Nanobody substitutions against a Bacteroidales dUTP diphosphatase

The nanobody covered a patch of strands and adjoining loops on dUTP diphosphatase from Bacteroidales, where nonpolar side chains, including several prolines, lay among polar groups available for hydrogen bonding. All structures and outcomes described here were predicted by a model, and none came from an experiment.

Target sequence: MKIKLLSSGAKIPTKGSDEAAGYDLYVPKDTIIFPGRNVVPLEFAMSLDKGKHAHLRPRSGFSANGFEGHVLMAPNKFSPEPLRVDADVIQGTVDSDYRNGVGVIVYSREPRPFLITQGARIAQMVILQHSEEEIIEVEELDDTERGTGGFGSTGTH

Starting nanobody: QVQLVESGGGLVQAGDSLRLSCAASGLTFRAFLMGWFRQAPGREREFVASIGSSGTAYYGTDSVKGRFAISRDNAKNTMYLQMNSLKPEDTAVYYCAAFVRRRDPTISQYWGQGTQVTVSS

Predicted starting complex, target first:
């Protein structure tokens, strides 16, 4: 995986540990999130080998508090400490041949604008290998141990 | 020069209705997130409602939800707050605000001077 930084504030994605599946993604500058849909440029571009893609997703469940940000309280006054806000990352795919700047979509239900400070972790990126499958239309499928049960199948391990 | 001018405030009795207006000039109104905040005496300014460029409305507390309705008229560069079933607790100075998507939050916000709403019991 090759990374090109597009600004001085951009940061190379990092793993939290050697066993982590994802790379943390960082905001390159102080960023305001508005209610609704926001496109947040990360100000880096990347390349991946053929047959791979990057999956942009919410931070892992180990950060169970969700989004935090400094909410607007009054003219030019954001909360001094970050507060928990109702916002999340909309999943995205970065194809192996995509060379434009990587961006993250944040959807916010927080009614106030809030600030994410430069260098904060906003999302994660997982590198996946994908199969190419030939699609064959058939009239019949094989039987399985699940049978023909509609929604009632529970595949617990 | 960007200006936001609130109007429609006044003294009313509990149960009455008021409609606040915020007239905007010196900005591309349709591009802004518009909002209402209020400040009661001795209290912190609090969020009331906001409305995005698409017309999607957001409300702060459950106590205003269902009683207040925010709207915008992009042709008139005006935002409104319809306040129904007013309570003494709604007594405050109501401020119009406009926010635009920018990198620097300190230069991306504009505020009006406020309009007084007083609700007597």
């Amino acid at each position: 995986m090759k990374i090109k930084l597009l600004s001085s504030g951009a940061k190379i994605p990092t793993k939290g540990s050697d066993e982590a599946a994802g790379y943390d993604l960082y905001v390159p500058k102080d960023t305001i999130i508005f209610p609704g849909r926001n496109v947040v440029p990360l100000e880096f571009a990347m390349s991946l080998d053929k047959g791979k893609h990057a999956h942009l997703r919410p931070r892992s469940g180990f950060s169970a508090n969700g989004f935090e940000g400094h909410v607007l309280m009054a003219p030019n006054k954001f909360s001094p400490e970050p507060l928990r806000v109702d916002a999340d990352v909309i999943q995205g795919t970065v194809d192996s041949d995509y060379r434009n700047g990587v961006g993250v979509i944040v959807y916010s239900r927080e009614p106030r604008p809030f600030l994410i400070t430069q260098g904060a972790r906003i999302a994660q990126m997982v590198i996946l290998q994908h199969s190419e499958e030939e699609i064959i239309e058939v009239e019949e499928l094989d039987d399985t141990e699940r049978g023909t049960g509609g929604f009632g199948s529970t595949g617990t391990h | 020069q960007v200006q936001l001018v609130e109007s429609g405030g006044g003294l009313v009795q509990a149960g009455d209705s008021l409609r606040l207006s915020c007239a905007a000039s010196g900005l591309t109104f349709r591009a802004f997130l518009m909002g209402w905040f209020r400040q009661a005496p001795g209290r912190e300014r609090e969020f009331v409602a906001s409305i995005g460029s698409s017309g999607t409305a957001y409300y702060g507390t459950d106590s205003v939800k269902g009683r207040f309705a925010i709207s915008r008229d992009n042709a008139k560069n005006t935002m409104y707050l319809q306040m129904n079933s007013l309570k003494p607790e709604d007594t405050a100075v109501y401020y119009c605000a406009a926010f635009v998507r920018r990198r620097d939050p300190t230069i991306s916000q504009y505020w009006g001077q406020g309009t007084q709403v007083t609700v007597s019991s």

Residues were numbered sequentially along each chain, without an antibody scheme. At the start, binder Leu33 in CDR1 and Phe99 and Arg101 in CDR3 gathered around target Phe34. Binder Phe47, Ser50 and Tyr58 met target Pro111, while binder Arg45, Gln109 and Trp111 lay against the target loop from Ala74 to Asn76. Each step made one binder substitution in the baseline, the best design up to that point.

Step 1 changed Val100 to Asn in CDR3, and the design ranked lower. Valine had only grazed target Phe34, and the variant could not be placed reliably on the target, so the contacts offered no explanation.

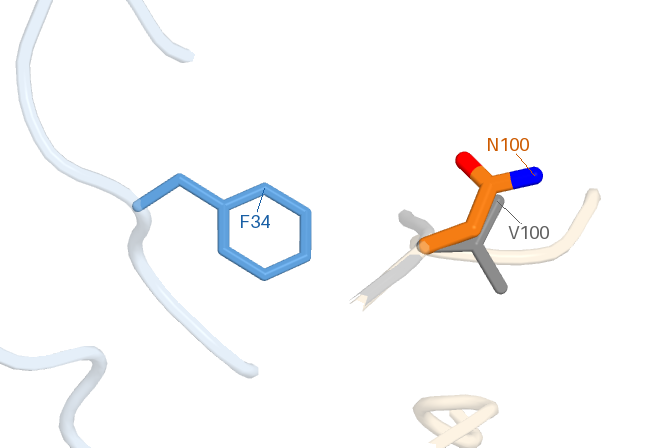
Val100 to Asn beside target Phe34, with the old side chain in gray, the new one in orange and the target in blue. Here and below, any dashes link polar atoms that lie close in one sampled model; a bond that most other predictions lack is treated as absent in the text.

Step 2, Arg101 to Pro in CDR3, lowered predicted affinity. Arginine had rested against target Phe34 and hydrogen-bonded to target Asn38. The variant had no dependable pose, but proline cannot donate that bond and may also have distorted the loop.

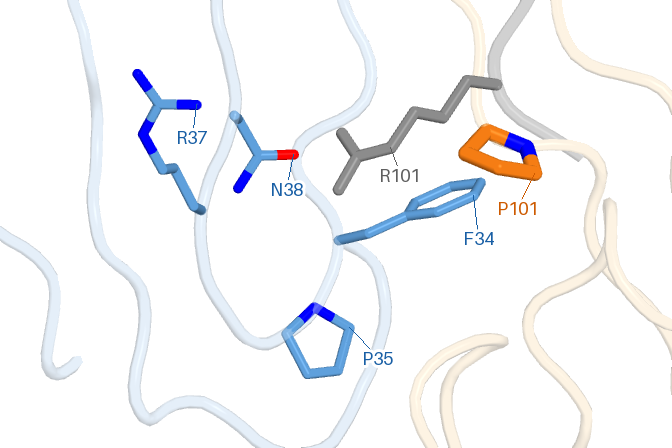
Arg101 to Pro, laid onto the earlier design's pose, with target Phe34, Pro35, Arg37 and Asn38.

In step 3, Tyr58 to Glu in CDR2 ranked lower. Tyrosine had touched target Pro35 and Pro111 and hydrogen-bonded to the backbone of target Gly36. The variant's placement was uncertain, though a carboxylate would probably suit proline rings less well than an aromatic face.

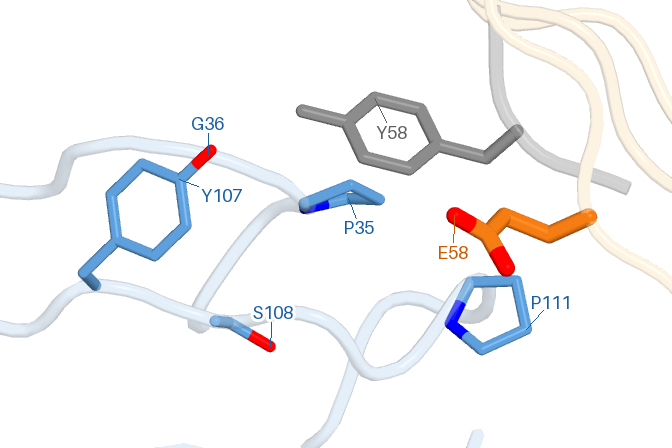
Tyr58 to Glu near target Pro35, Gly36 and Pro111.

Step 4 changed Gly52 to Ser in CDR2, and predicted affinity was higher. Neither residue kept a consistent contact with the target, so the benefit may have been indirect, perhaps through a less flexible loop. Ser52 entered the baseline.

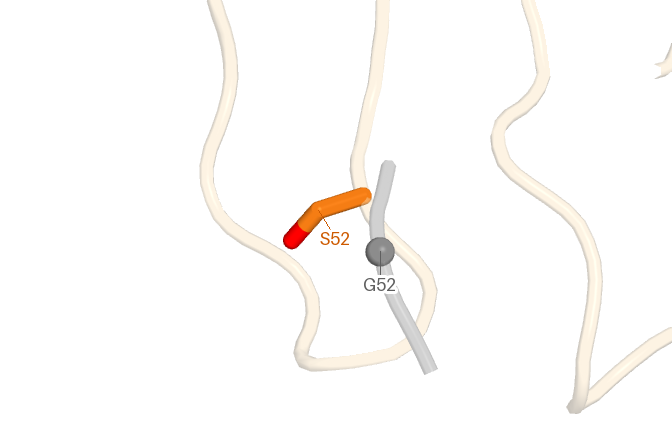
Gly52 to Ser, with no target residue close enough to draw.

Arg101 to Ile, in step 5, ranked lower. In this baseline, arginine lay against target Phe34 and hydrogen-bonded to the backbone of target Ile32. Isoleucine touched both residues without the bond, suggesting that nonpolar contact alone was a poor replacement.

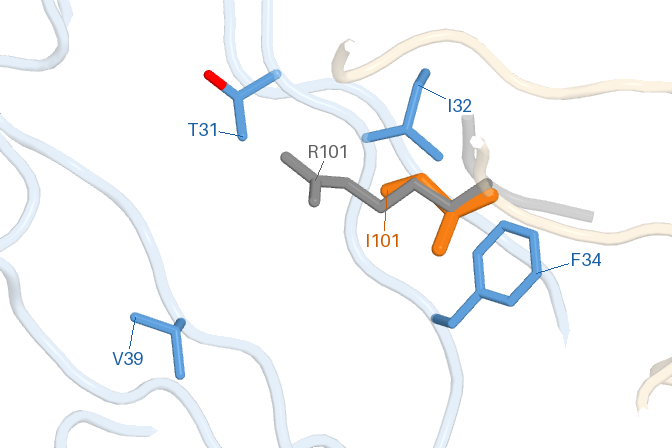
Arg101 to Ile with target Thr31, Ile32, Phe34 and Val39.

Step 6, Ile107 to Leu in CDR3, ranked higher and was carried forward. Isoleucine had contacted target Ile32, Phe34 and Pro113. Leucine kept Ile32 and Phe34, and binder Arg101 gained packing against target Ile32. Moving the side-chain branch away from the backbone may have let both binder residues settle better on this hydrophobic strand.

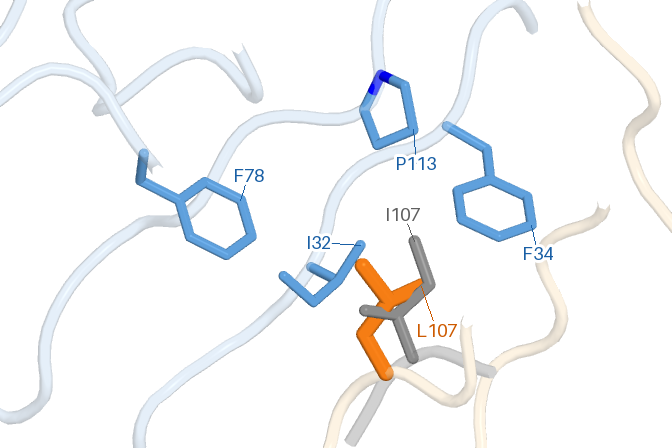
Ile107 to Leu among target Ile32, Phe34, Phe78 and Pro113.

With Tyr58 to Asp in step 7, predicted affinity was lower. Tyrosine had spanned target Pro35 and Pro111, whereas aspartate reached only Pro111. The short, charged side chain probably covered this nonpolar surface poorly.

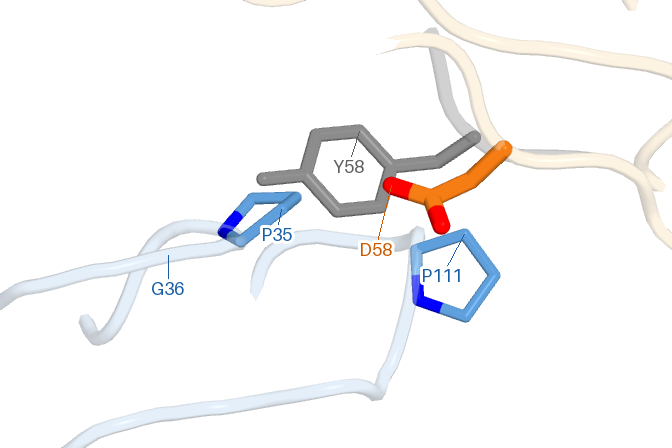
Tyr58 to Asp beside target Pro35, Gly36 and Pro111.

Step 8 changed Leu107 to Phe and left the ranking about level, so leucine stayed. The ring retained target Ile32 and Phe34 and extended to target Phe78 and Pro113. There seemed to be room for a larger hydrophobic residue, but wider contact brought no clear advantage.

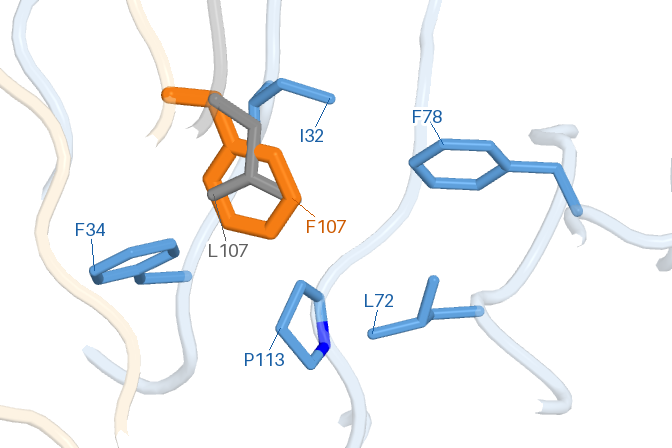
Leu107 to Phe with target Ile32, Phe34, Leu72, Phe78 and Pro113.

Leu107 to Val, in step 9, ranked far lower. Valine still touched target Ile32 and Phe34, but binder Arg101 lost its packing against Ile32, while binder Pro105 came against target Asp30. The shorter side chain, branched near the backbone like isoleucine, may have shifted how CDR3 sat on the strand.

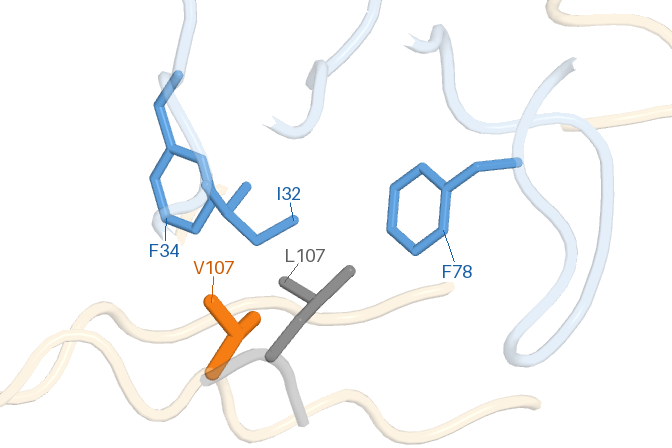
Leu107 to Val near target Ile32, Phe34 and Phe78.

In step 10, Thr106 to Ser in CDR3 gave a lower predicted affinity. Neither residue engaged the target persistently, which left the cost of removing the methyl group unexplained.

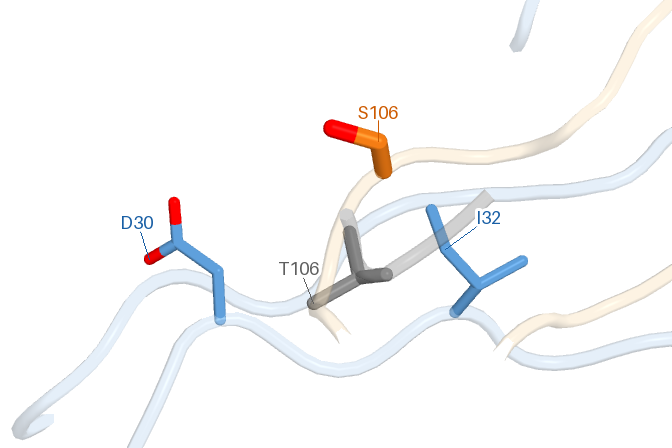
Thr106 to Ser near target Asp30 and Ile32.

Step 11 changed Arg101 to Gln, and the design ranked far lower. Glutamine preserved the packing against target Ile32 and Phe34 but lost the hydrogen bonds to the Ile32 backbone and target Asn38. Polarity alone seemed insufficient, perhaps because glutamine lacked the reach and charged tip of arginine.

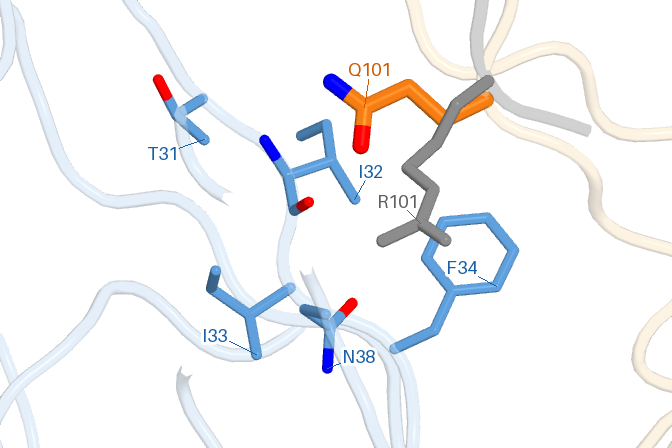
Arg101 to Gln with target Ile32, Phe34 and Asn38.

Step 12, Pro105 to His in CDR3, raised predicted affinity and became the baseline. Proline had made no lasting target contact. Histidine lay against target Thr31 and Pro41, and its backbone hydrogen-bonded to that of target Ile32, while binder Arg101 gave up its own bond to Ile32. Proline has no backbone NH, so replacing it plausibly helped the loop pair with the target strand.

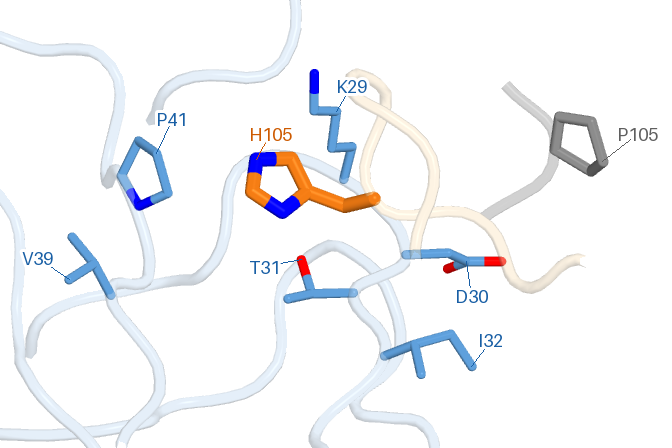
Pro105 to His, with the old binder laid onto the new pose, near target Thr31, Ile32 and Pro41.

In step 13, Leu33 to Trp in CDR1 ranked far lower. Leucine had fitted against target Phe34, Pro35 and Pro113, and tryptophan lost Pro113. Binder Arg101 also traded its packing against target Ile32 for a bond to that residue's backbone. The indole was probably too bulky for this spot and disturbed its neighbors.

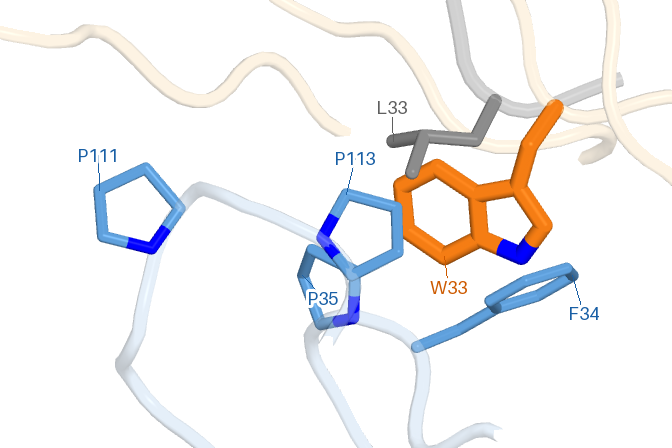
Leu33 to Trp among target Phe34, Pro35, Pro111 and Pro113.

After Arg101 to Trp in step 14, predicted affinity was much lower. Tryptophan covered target Ile32 and Phe34, as arginine had, but made no hydrogen bond to target Asn38. As with isoleucine and glutamine, packing apparently could not make up for the missing polar interaction.

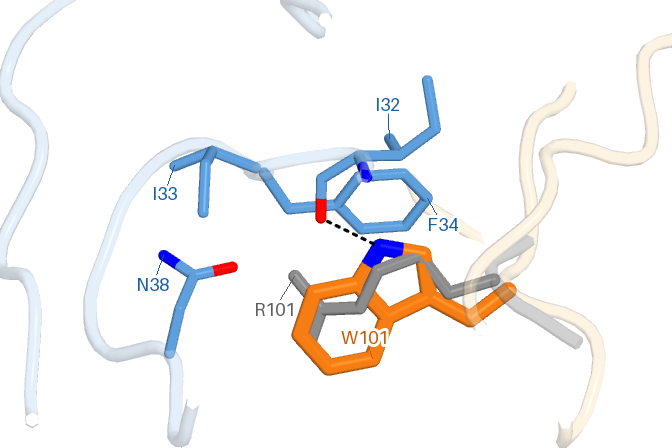
Arg101 to Trp with target Ile32, Ile33, Phe34 and Asn38.

Step 15, His105 to Lys, ranked about the same, and histidine was retained. Lysine kept the contacts with target Thr31 and Pro41 and the backbone bond to target Ile32, and also reached target Lys29. A tie between such different side chains suggested that these shared interactions mattered more than the imidazole ring.

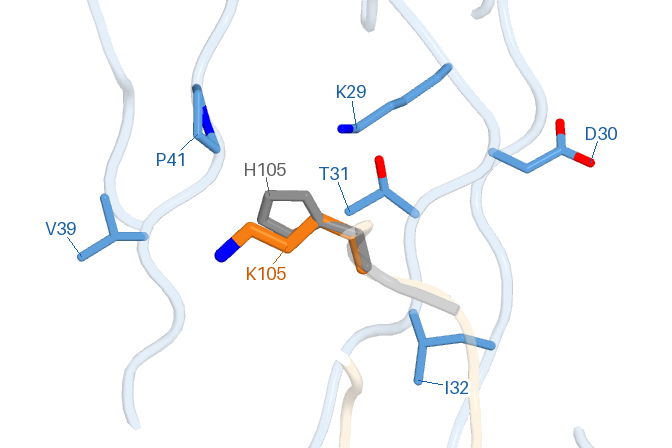
His105 to Lys near target Lys29, Thr31, Ile32 and Pro41.

Step 16 changed Val100 to Phe, with predicted affinity essentially unchanged, so valine remained. Both residues only brushed target Phe34, and the larger ring found no further target surface to cover.

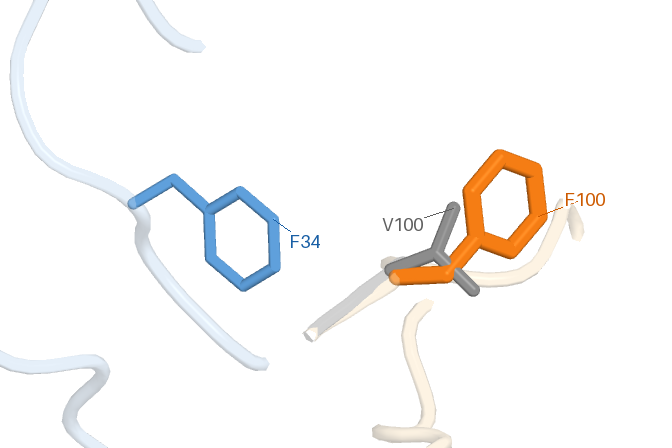
Val100 to Phe beside target Phe34.

In step 17, Tyr58 to Val ranked far lower. Valine held target Pro111 but lost target Pro35, although binder Arg101 gained packing against target Asn38. Aspartate had lost the same proline contact, so the span of the tyrosine ring seemed to matter, beyond simply avoiding a charge.

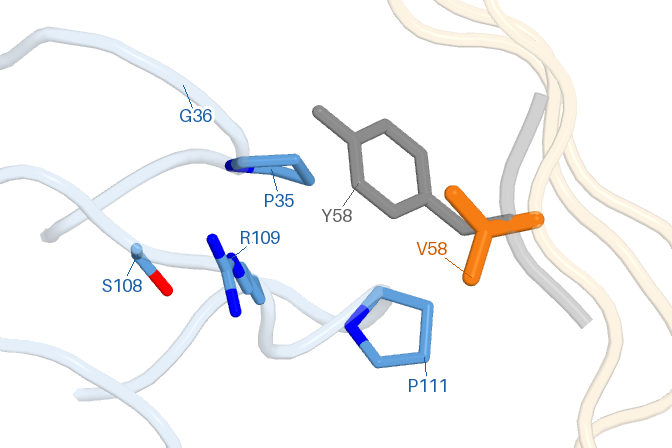
Tyr58 to Val near target Pro35, Gly36 and Pro111.

The best design overall was the baseline from step 12, carrying Gly52 to Ser, Ile107 to Leu and Pro105 to His. It ranked far higher than the starting nanobody.

Final nanobody: QVQLVESGGGLVQAGDSLRLSCAASGLTFRAFLMGWFRQAPGREREFVASISSSGTAYYGTDSVKGRFAISRDNAKNTMYLQMNSLKPEDTAVYYCAAFVRRRDHTLSQYWGQGTQVTVSS

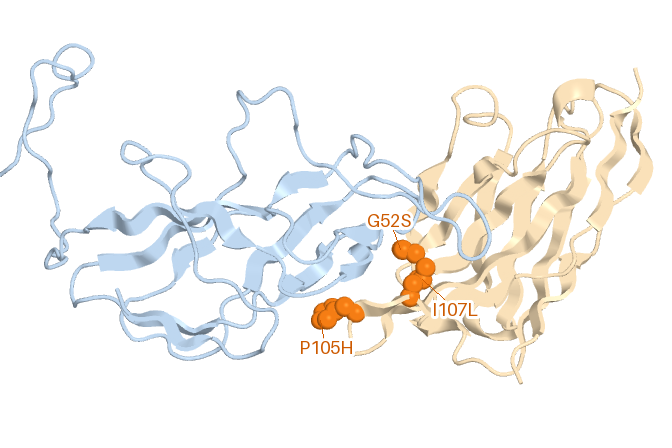
The whole final complex, with the target in pale blue, the binder in pale orange and the side chains that differ from the start as orange spheres.

The predictions favored a binder that covered target Ile32, Phe34 and the nearby prolines with well-fitted side chains and added hydrogen bonds around them. On the binder, this meant leucine at 33, tyrosine at 58 to bridge target Pro35 and Pro111, and arginine at 101 to combine packing with a bond to target Asn38. Leucine or phenylalanine suited position 107, and histidine or lysine at 105 allowed backbone pairing with target Ile32. Ser52 and Thr106 were preferred without steady target contact. Binder Arg45, Phe47, Ser50, Phe99, Gln109 and Trp111 completed the modelled interface but were never varied.

The predictions disfavored every replacement tried for Arg101, acidic or small residues at 58, tryptophan at 33 and proline at 105. They also went against beta-branched residues at 107, especially valine, and asparagine at 100, where valine and phenylalanine fared alike.